# Mutating a nanobody against a bacterial DUF4329 protein

The target, a bacterial DUF4329 domain-containing protein: MLAALTLIALSLLLHGPTATLPPQSEHAAALQWLARAQRLSFATDREYCGYLGRTAEGEIGFTQMQRGGHDGCTPLLPDTGLKLIASMHTHGAYDPDVPAEFPTALDIASDAREGVNGYISTPGGRLWYVDGTAQVAIQLCGLGCMPQDPAFHAGDDGPIRMTYSRAQLLRLEASH

The starting nanobody: EVQLVESGGGLVQAGGSLRLSCVASGIIKESYLNAWYRQPPGNERDWVATIFNEITMYADSVKGRFTVSRDNAKNTLYLQMNSLEPEDTATYYCWDARNLIWGQGTLVTVSS

The two are predicted to dock like this:
Amino acid sequence: MLAALTLIALSLLLHGPTATLPPQSEHAAALQWLARAQRLSFATDREYCGYLGRTAEGEIGFTQMQRGGHDGCTPLLPDTGLKLIASMHTHGAYDPDVPAEFPTALDIASDAREGVNGYISTPGGRLWYVDGTAQVAIQLCGLGCMPQDPAFHAGDDGPIRMTYSRAQLLRLEASH
Amino acid sequence: EVQLVESGGGLVQAGGSLRLSCVASGIIKESYLNAWYRQPPGNERDWVATIFNEITMYADSVKGRFTVSRDNAKNTLYLQMNSLEPEDTATYYCWDARNLIWGQGTLVTVSS
Repeated sequence: MLAALTLIALSLLLHGPTATLPPQSEHAAALQWLARAQRLSFATDREYCGYLGRTAEGEIGFTQMQRGGHDGCTPLLPDTGLKLIASMHTHGAYDPDVPAEFPTALDIASDAREGVNGYISTPGGRLWYVDGTAQVAIQLCGLGCMPQDPAFHAGDDGPIRMTYSRAQLLRLEASH
Repeated sequence: EVQLVESGGGLVQAGGSLRLSCVASGIIKESYLNAWYRQPPGNERDWVATIFNEITMYADSVKGRFTVSRDNAKNTLYLQMNSLEPEDTATYYCWDARNLIWGQGTLVTVSS
């Protein structure tokens, strides 16, 4: 019993956390949607958001894109039988006083609560994927991958990691 | 335990080409090698290229010169680097998006 518990603890230390990656068709659809939303965000200085899901026929579908505020966006739930897979939102236009180049803890918590995953694009053009079950965000591609705000200036948010857990983000946000 | 090993780096003259490879060793977890980053001397690690299934994405500084690809049967990630410039000098790292780990790095030096 004690030896088995020791082996399990050691195995957990050796393997670390993992995340589930999205299928290609979902990823491609989110990229196209977010590329359009990015351009709207830079033009209006606002976040944009929506959901990606599947119809009863298995086709990829979207909710109507919603225009949010400067620091948040609430997507509308669909009226139809769209089975939600992932949320999508932009982090708005570049603001040197706002740490927008990585997700917030709320971004992860909302996806986890809703039982969906997430896609987030940033003013610098980074793309993030949220595994809502594992509660981890993963940088899928870096600066300039998605459309970038022409006003963007790198470095204002400090070093940007490849991953963030919700717990890590809560600690960062508590320290300001 | 999984380790990622990059290879194919070296010294090359400007205008030359190199092909980098990255493999995962170990069988404990499935790996998903999907991105290249580079760290120029004295600088932070910068994104170079990502492949996600069949979709490829590139940093502006390498677009048209570098090509990322995967051989799924060999679980190997490649970076074909053409028209190399001195500014491409860096240690190149691959990223495993499933295991959330970096490779060891391979040094590329481009002389003028």

In the starting model, the binder's CDR2 lay against target L21, P22 and the helix spanning Q24 to L31, while binder T50 hydrogen-bonded to the backbone of target L140. Framework W47 covered target C141, G142, L143 and C145, and binder Y37, W95 and W102 gathered around target M162. Every structure and binding effect here came from computation rather than experiment. Numbering is sequential along each chain, not by an antibody scheme.

Round 1. Y32W, T50I and A97P together seemed unfavorable to predicted binding. Binder Y32 and A97 had both rested on target L21, and isoleucine lacks the hydroxyl that T50 could offer target L140. The variant could not be placed reliably, so the cause stayed uncertain.

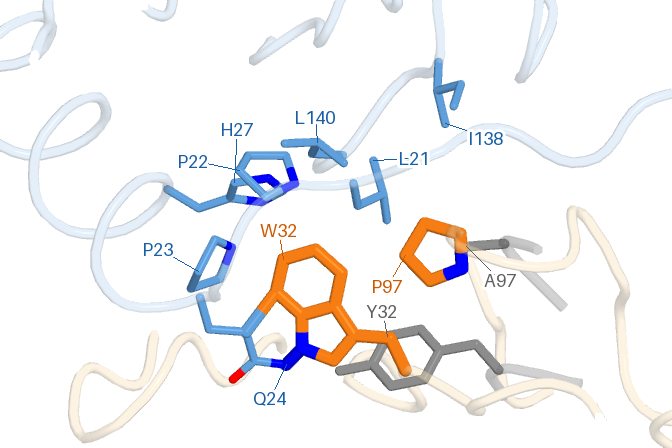
Y32W and A97P near target L21 and L140, with old side chains gray, new ones orange and target residues blue. Only one of the repeated predictions is pictured each time, with dashes for its possible hydrogen bonds; the text counts only contacts that most of the models share.

Round 2. L100Q made no appreciable predicted difference, and the starting design remained the current lead. In CDR3, glutamine kept target T163 but exchanged packing on I138 for a hydrogen bond to the P17 backbone, plausibly an even trade.

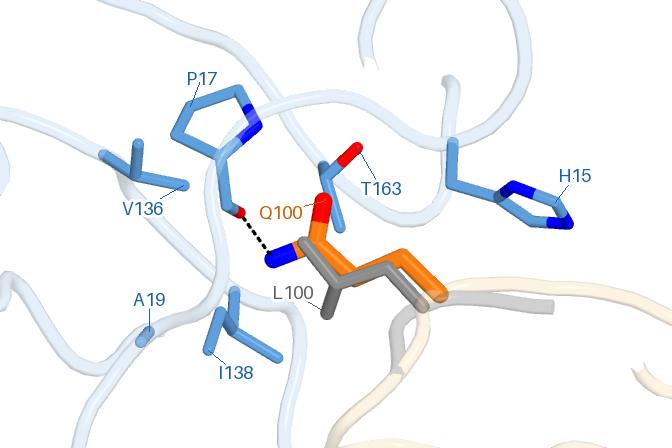
L100Q beside target P17, I138 and T163.

Round 3. Carrying E54F and A97V, the binder was predicted to bind better, and it became the current lead. Position 54 still met target Q24 and position 97 still met target L21, which binder R98 now touched too. More nonpolar surface at existing contacts may have helped, though neither mutation was tested alone.

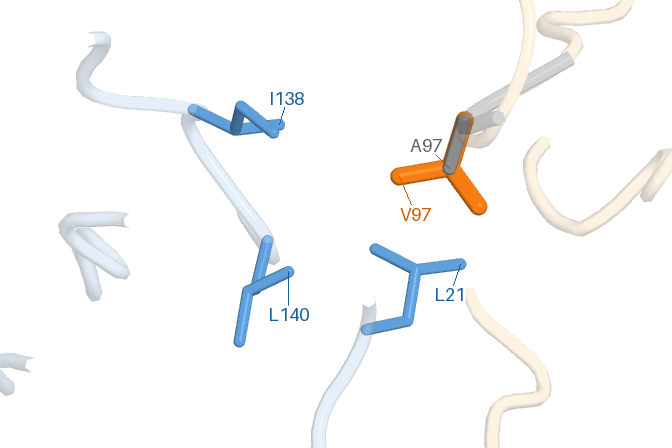
A97V beside target L21, I138 and L140.

Round 4. With L33M and F52Y, modelled engagement faded. Neither side chain at 33 held a steady target contact. Y52 kept the phenylalanine's packing on target L21, P22 and H27 and added a hydrogen bond to the P22 backbone, but binder R98 lost its contact with L21.

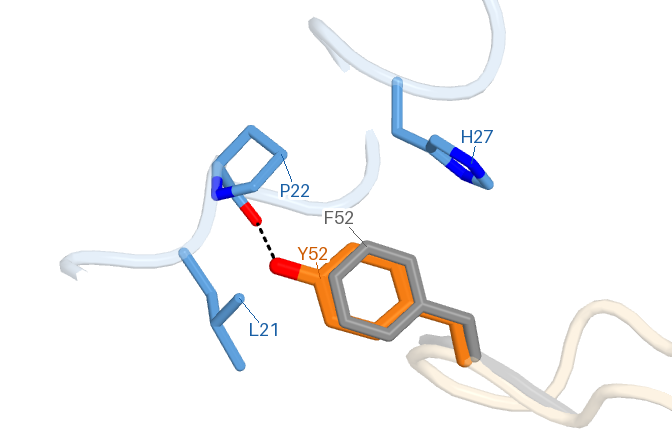
F52Y against target L21, P22 and H27.

Round 5. Bearing F52Y alone, the binder was expected to bind less strongly than the current lead. The ring again kept its packing and gained the bond to target P22, so the contacts did not explain the loss. Perhaps this loop accommodated the hydroxyl only at some cost.

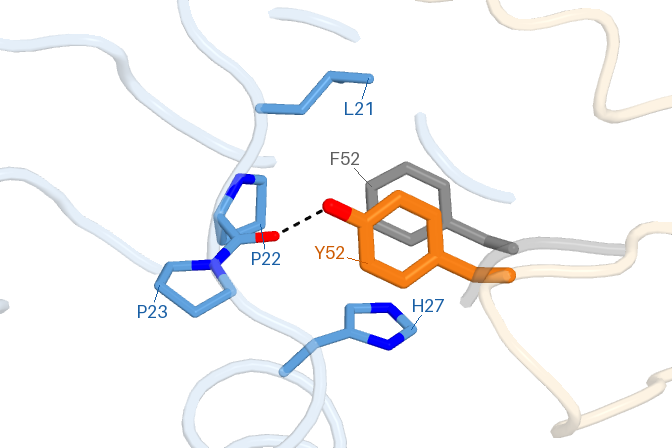
F52Y beside target L21, P22, P23 and H27.

Round 6. Combining L33M, F52Y and L100Q was a large predicted setback, with no dependable pose. This was the round 4 variant plus glutamine at 100. Giving up leucine's packing on target I138 may have mattered more once the other two mutations were present.

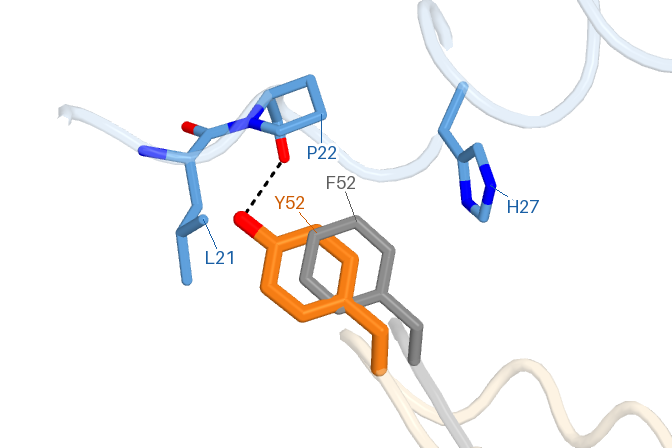
F52Y near target L21, P22 and H27.

Round 7. N53Y, M57E and L100F, placed in the current lead, appeared unfavorable to modelled binding. Y53 added target P23 but lost a hydrogen bond to Q24, and F100 added target A19 and V136. E57 kept only target C145, whereas methionine had also covered L31 and C141, and binder I55 lost L31 as well. A carboxylate probably suited that nonpolar patch poorly.

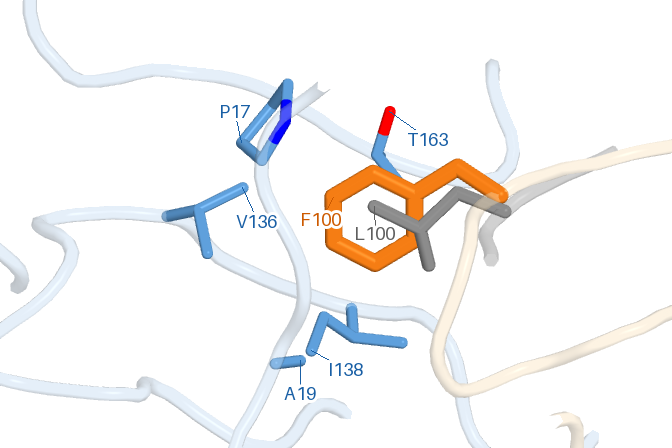
L100F among target A19, V136, I138 and T163.

Round 8. T50H, F54Y and I55T produced a steep predicted regression and no trustworthy pose. Histidine may have been too bulky where T50 bonded to target L140, and threonine offered less hydrocarbon than I55 had laid on target A28 and L31. The three effects could not be separated.

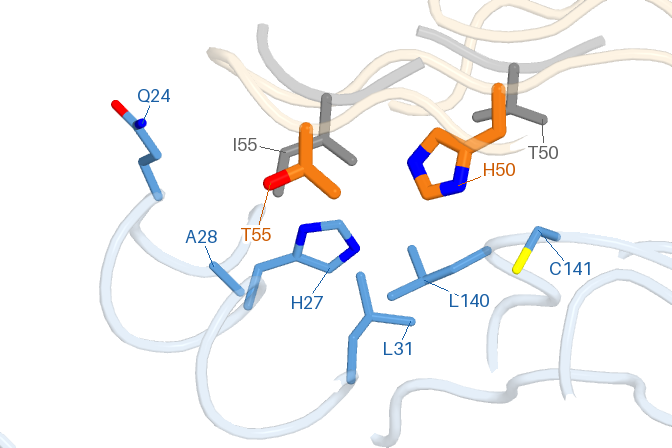
T50H and I55T near target A28, L31 and L140.

Round 9. Carrying only L100F, the binder was predicted to bind much like the current lead, which was retained. The ring kept target I138 and T163 and added P17, A19 and V136, to no evident benefit. That pointed to N53Y, M57E or both as the trouble in round 7.

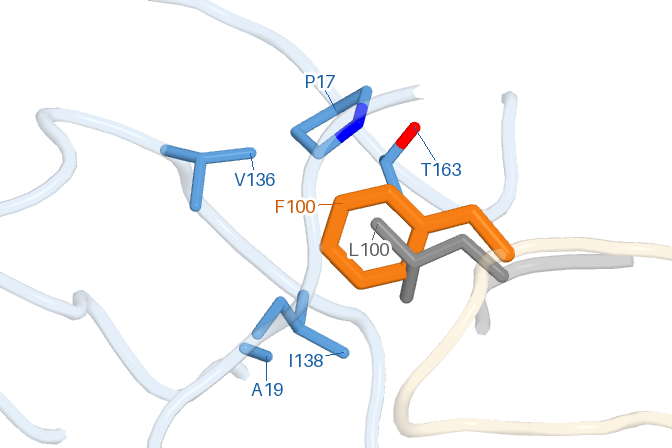
L100F beside target P17, A19, V136, I138 and T163.

Round 10. With L33M, F52Y and N53G, predicted engagement strengthened, and all three were carried forward. Y52 bonded to the target P22 backbone and extended its packing to Q24. Glycine only grazed Q24, surrendering the asparagine's hydrogen bonds to both residues. Yet N53G was the sole difference from round 4, so it made this combination work, perhaps by giving CDR2 the backbone freedom to seat the tyrosine.

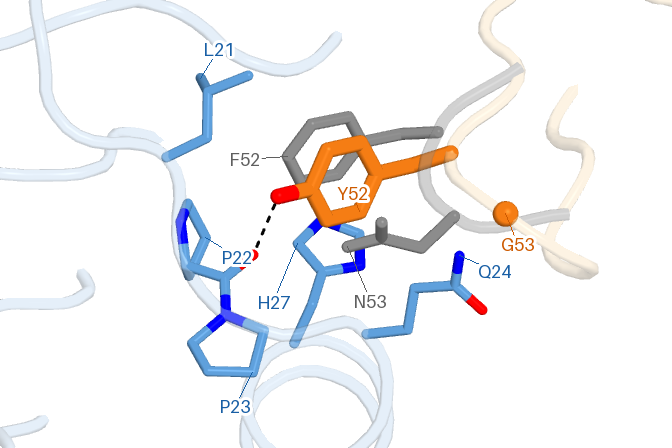
F52Y and N53G beside target P22, Q24 and H27.

Round 11. Bearing T56K, R98T and L100Q, the binder was computed to bind more strongly and became the current lead. Position 56 made no lasting contact either way. T98 settled on target L21, whereas arginine had only brushed T18 and A19, and Q100 exchanged target I138 for T18 while keeping T163. Binder M33 now reached target L21 and L140, while binder Y52, I55 and W95 lost target L21, L31 and T163, respectively. The gain may have reflected this broader repacking.

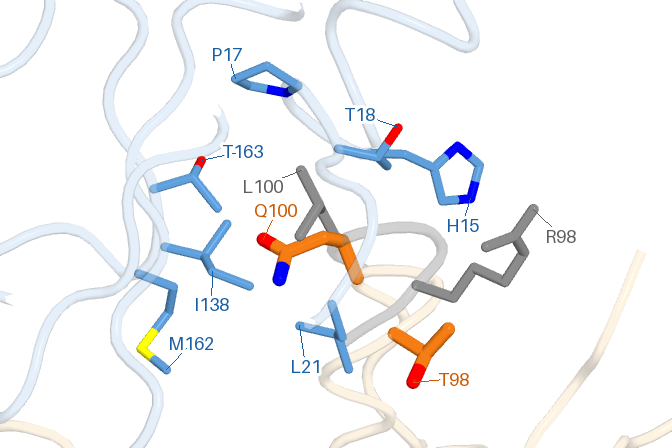
L100Q and R98T near target T18, L21 and T163.

Round 12. F54S with Q100Y was a major setback in the prediction. S54 hydrogen-bonded to target Q24, which phenylalanine had scarcely reached, and Y100 added packing on target P17 and I138 plus a bond to the A19 backbone. These richer contacts did not account for the result.

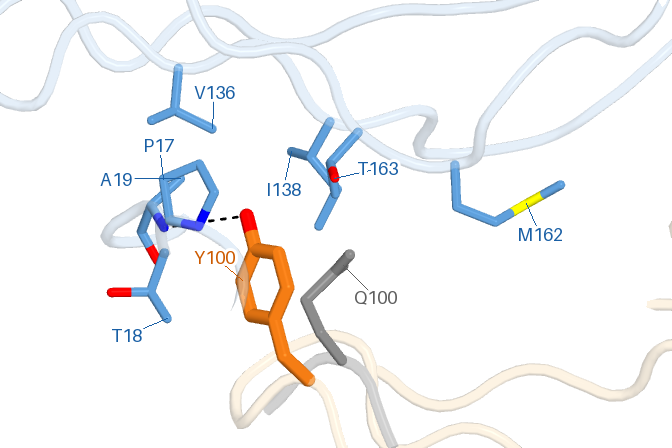
Q100Y among target P17, T18, A19, I138 and T163.

Round 13. T50S and Y52R together looked strongly unfavorable to computed binding, and the pose was left uncertain. Both original residues had bonded to target backbone, at L140 and P22. Serine kept a hydroxyl but lost a methyl group, while arginine put a flexible, charged chain where a ring had lain on target Q24 and H27. Either could have been costly.

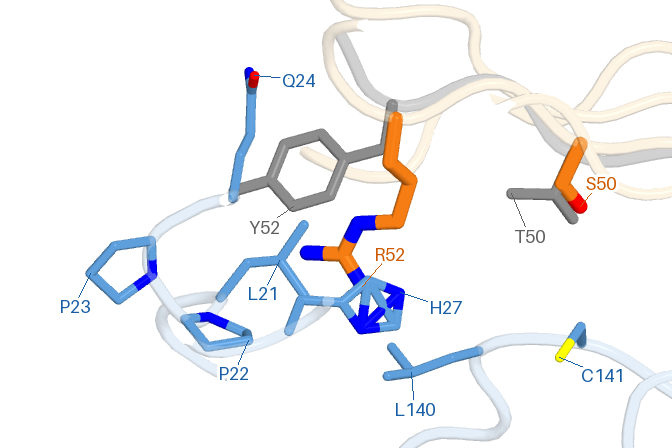
Y52R and T50S, overlaid on the earlier pose, near target P22, H27 and L140.

Round 14. T50W, F54S and V97D marked a severe predicted regression, with no convincing placement on the target. Tryptophan probably crowded the spot where T50 bonded to target L140, and aspartate brought charge to where valine had skimmed target I138, Q139 and L140. F54S had also featured in round 12, but was never isolated.

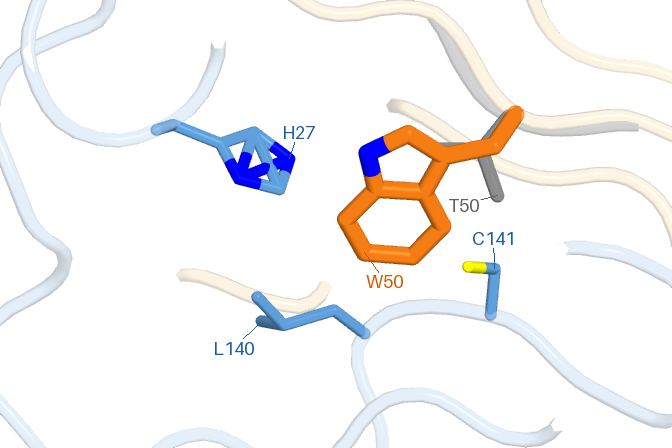
T50W, overlaid on the earlier pose, near target H27, L140 and C141.

Round 15. Carrying S31N, the binder bound better in the model and took over as the current lead. In CDR1, serine had made no persistent target contact, and asparagine only just reached target L21. So light a touch hardly explained the gain, although an effect on loop shape was possible.

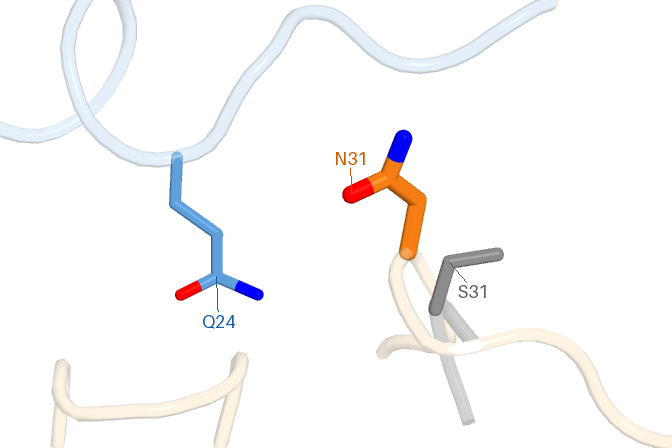
S31N with target Q24.

Round 16. With Q100L, predicted engagement fell sharply. Leucine kept target T163 but lost T18, without recovering its original contact with I138. Glutamine had been neutral in round 2 and harmful in round 6, so its value here probably depended on the repacked interface.

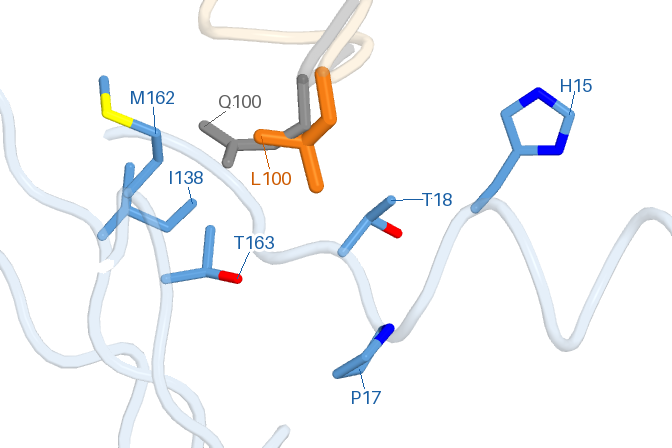
Q100L near target T18, I138 and T163.

Round 17. Bearing N34M, the binder was expected to bind less strongly. Neither residue engaged the target consistently, so any explanation had to be indirect, such as disturbed packing within the nanobody.

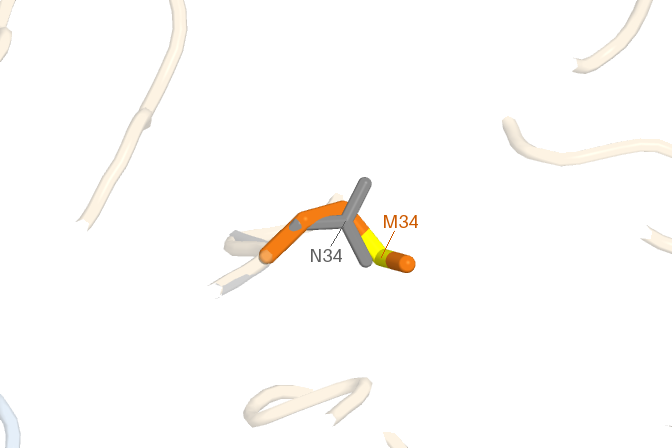
N34M, with no target residue close enough to be drawn.

Round 18. E30A with M57T was a large computed setback. Position 30 lost its backbone hydrogen bond with target Q24, and the shorter T57 kept target C145 but no longer reached L31. Either loss could have mattered, and a new contact between binder Q100 and target G16 did not compensate.

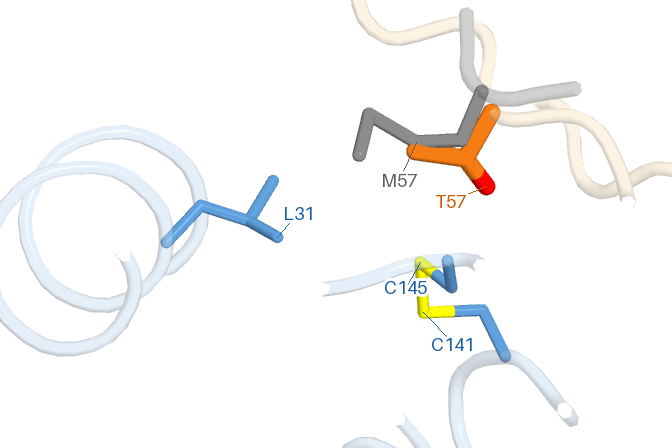
M57T beside target L31, C141 and C145.

The best design came from round 15 and carried S31N, L33M, F52Y, N53G, E54F, T56K, A97V, R98T and L100Q. Its interface was modelled with confidence, and it was predicted to bind far better than the start.

Its sequence: EVQLVESGGGLVQAGGSLRLSCVASGIIKENYMNAWYRQPPGNERDWVATIYGFIKMYADSVKGRFTVSRDNAKNTLYLQMNSLEPEDTATYYCWDVTNQIWGQGTLVTVSS

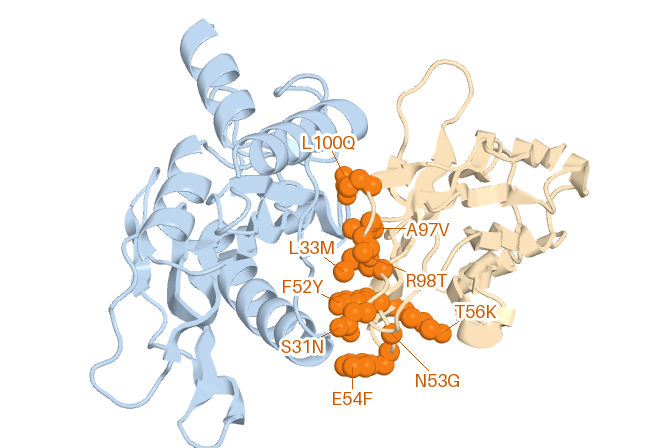
The final complex, with the target pale blue, the binder pale orange and side chains that differ from the start as orange spheres.

For this target, the predictions favored nonpolar packing combined with hydrogen bonds to exposed backbone. Binder aromatics Y37, W95 and W102 surrounded target M162, and W47 covered target C141, G142 and C145, though none of the four was varied. Hydrophobic I55 and M57 lay along the target helix, while binder M33 and T98 met target L21. Binder T50 and Y52 bonded to the backbone of target L140 and P22, and binder E30 made a backbone bond with target Q24.

Several preferences were conditional. Tyrosine at 52 was favored only alongside glycine at 53, and glutamine at 100 beat leucine only in the later interface. Asparagine was preferred at 31 and 34 despite little or no contact. The predictions argued against replacing T50, putting arginine at 52, or making 55 or 57 polar, although those mutations always came with others. They also gave no reward for an aromatic ring at 100, despite the extra target surface it reached.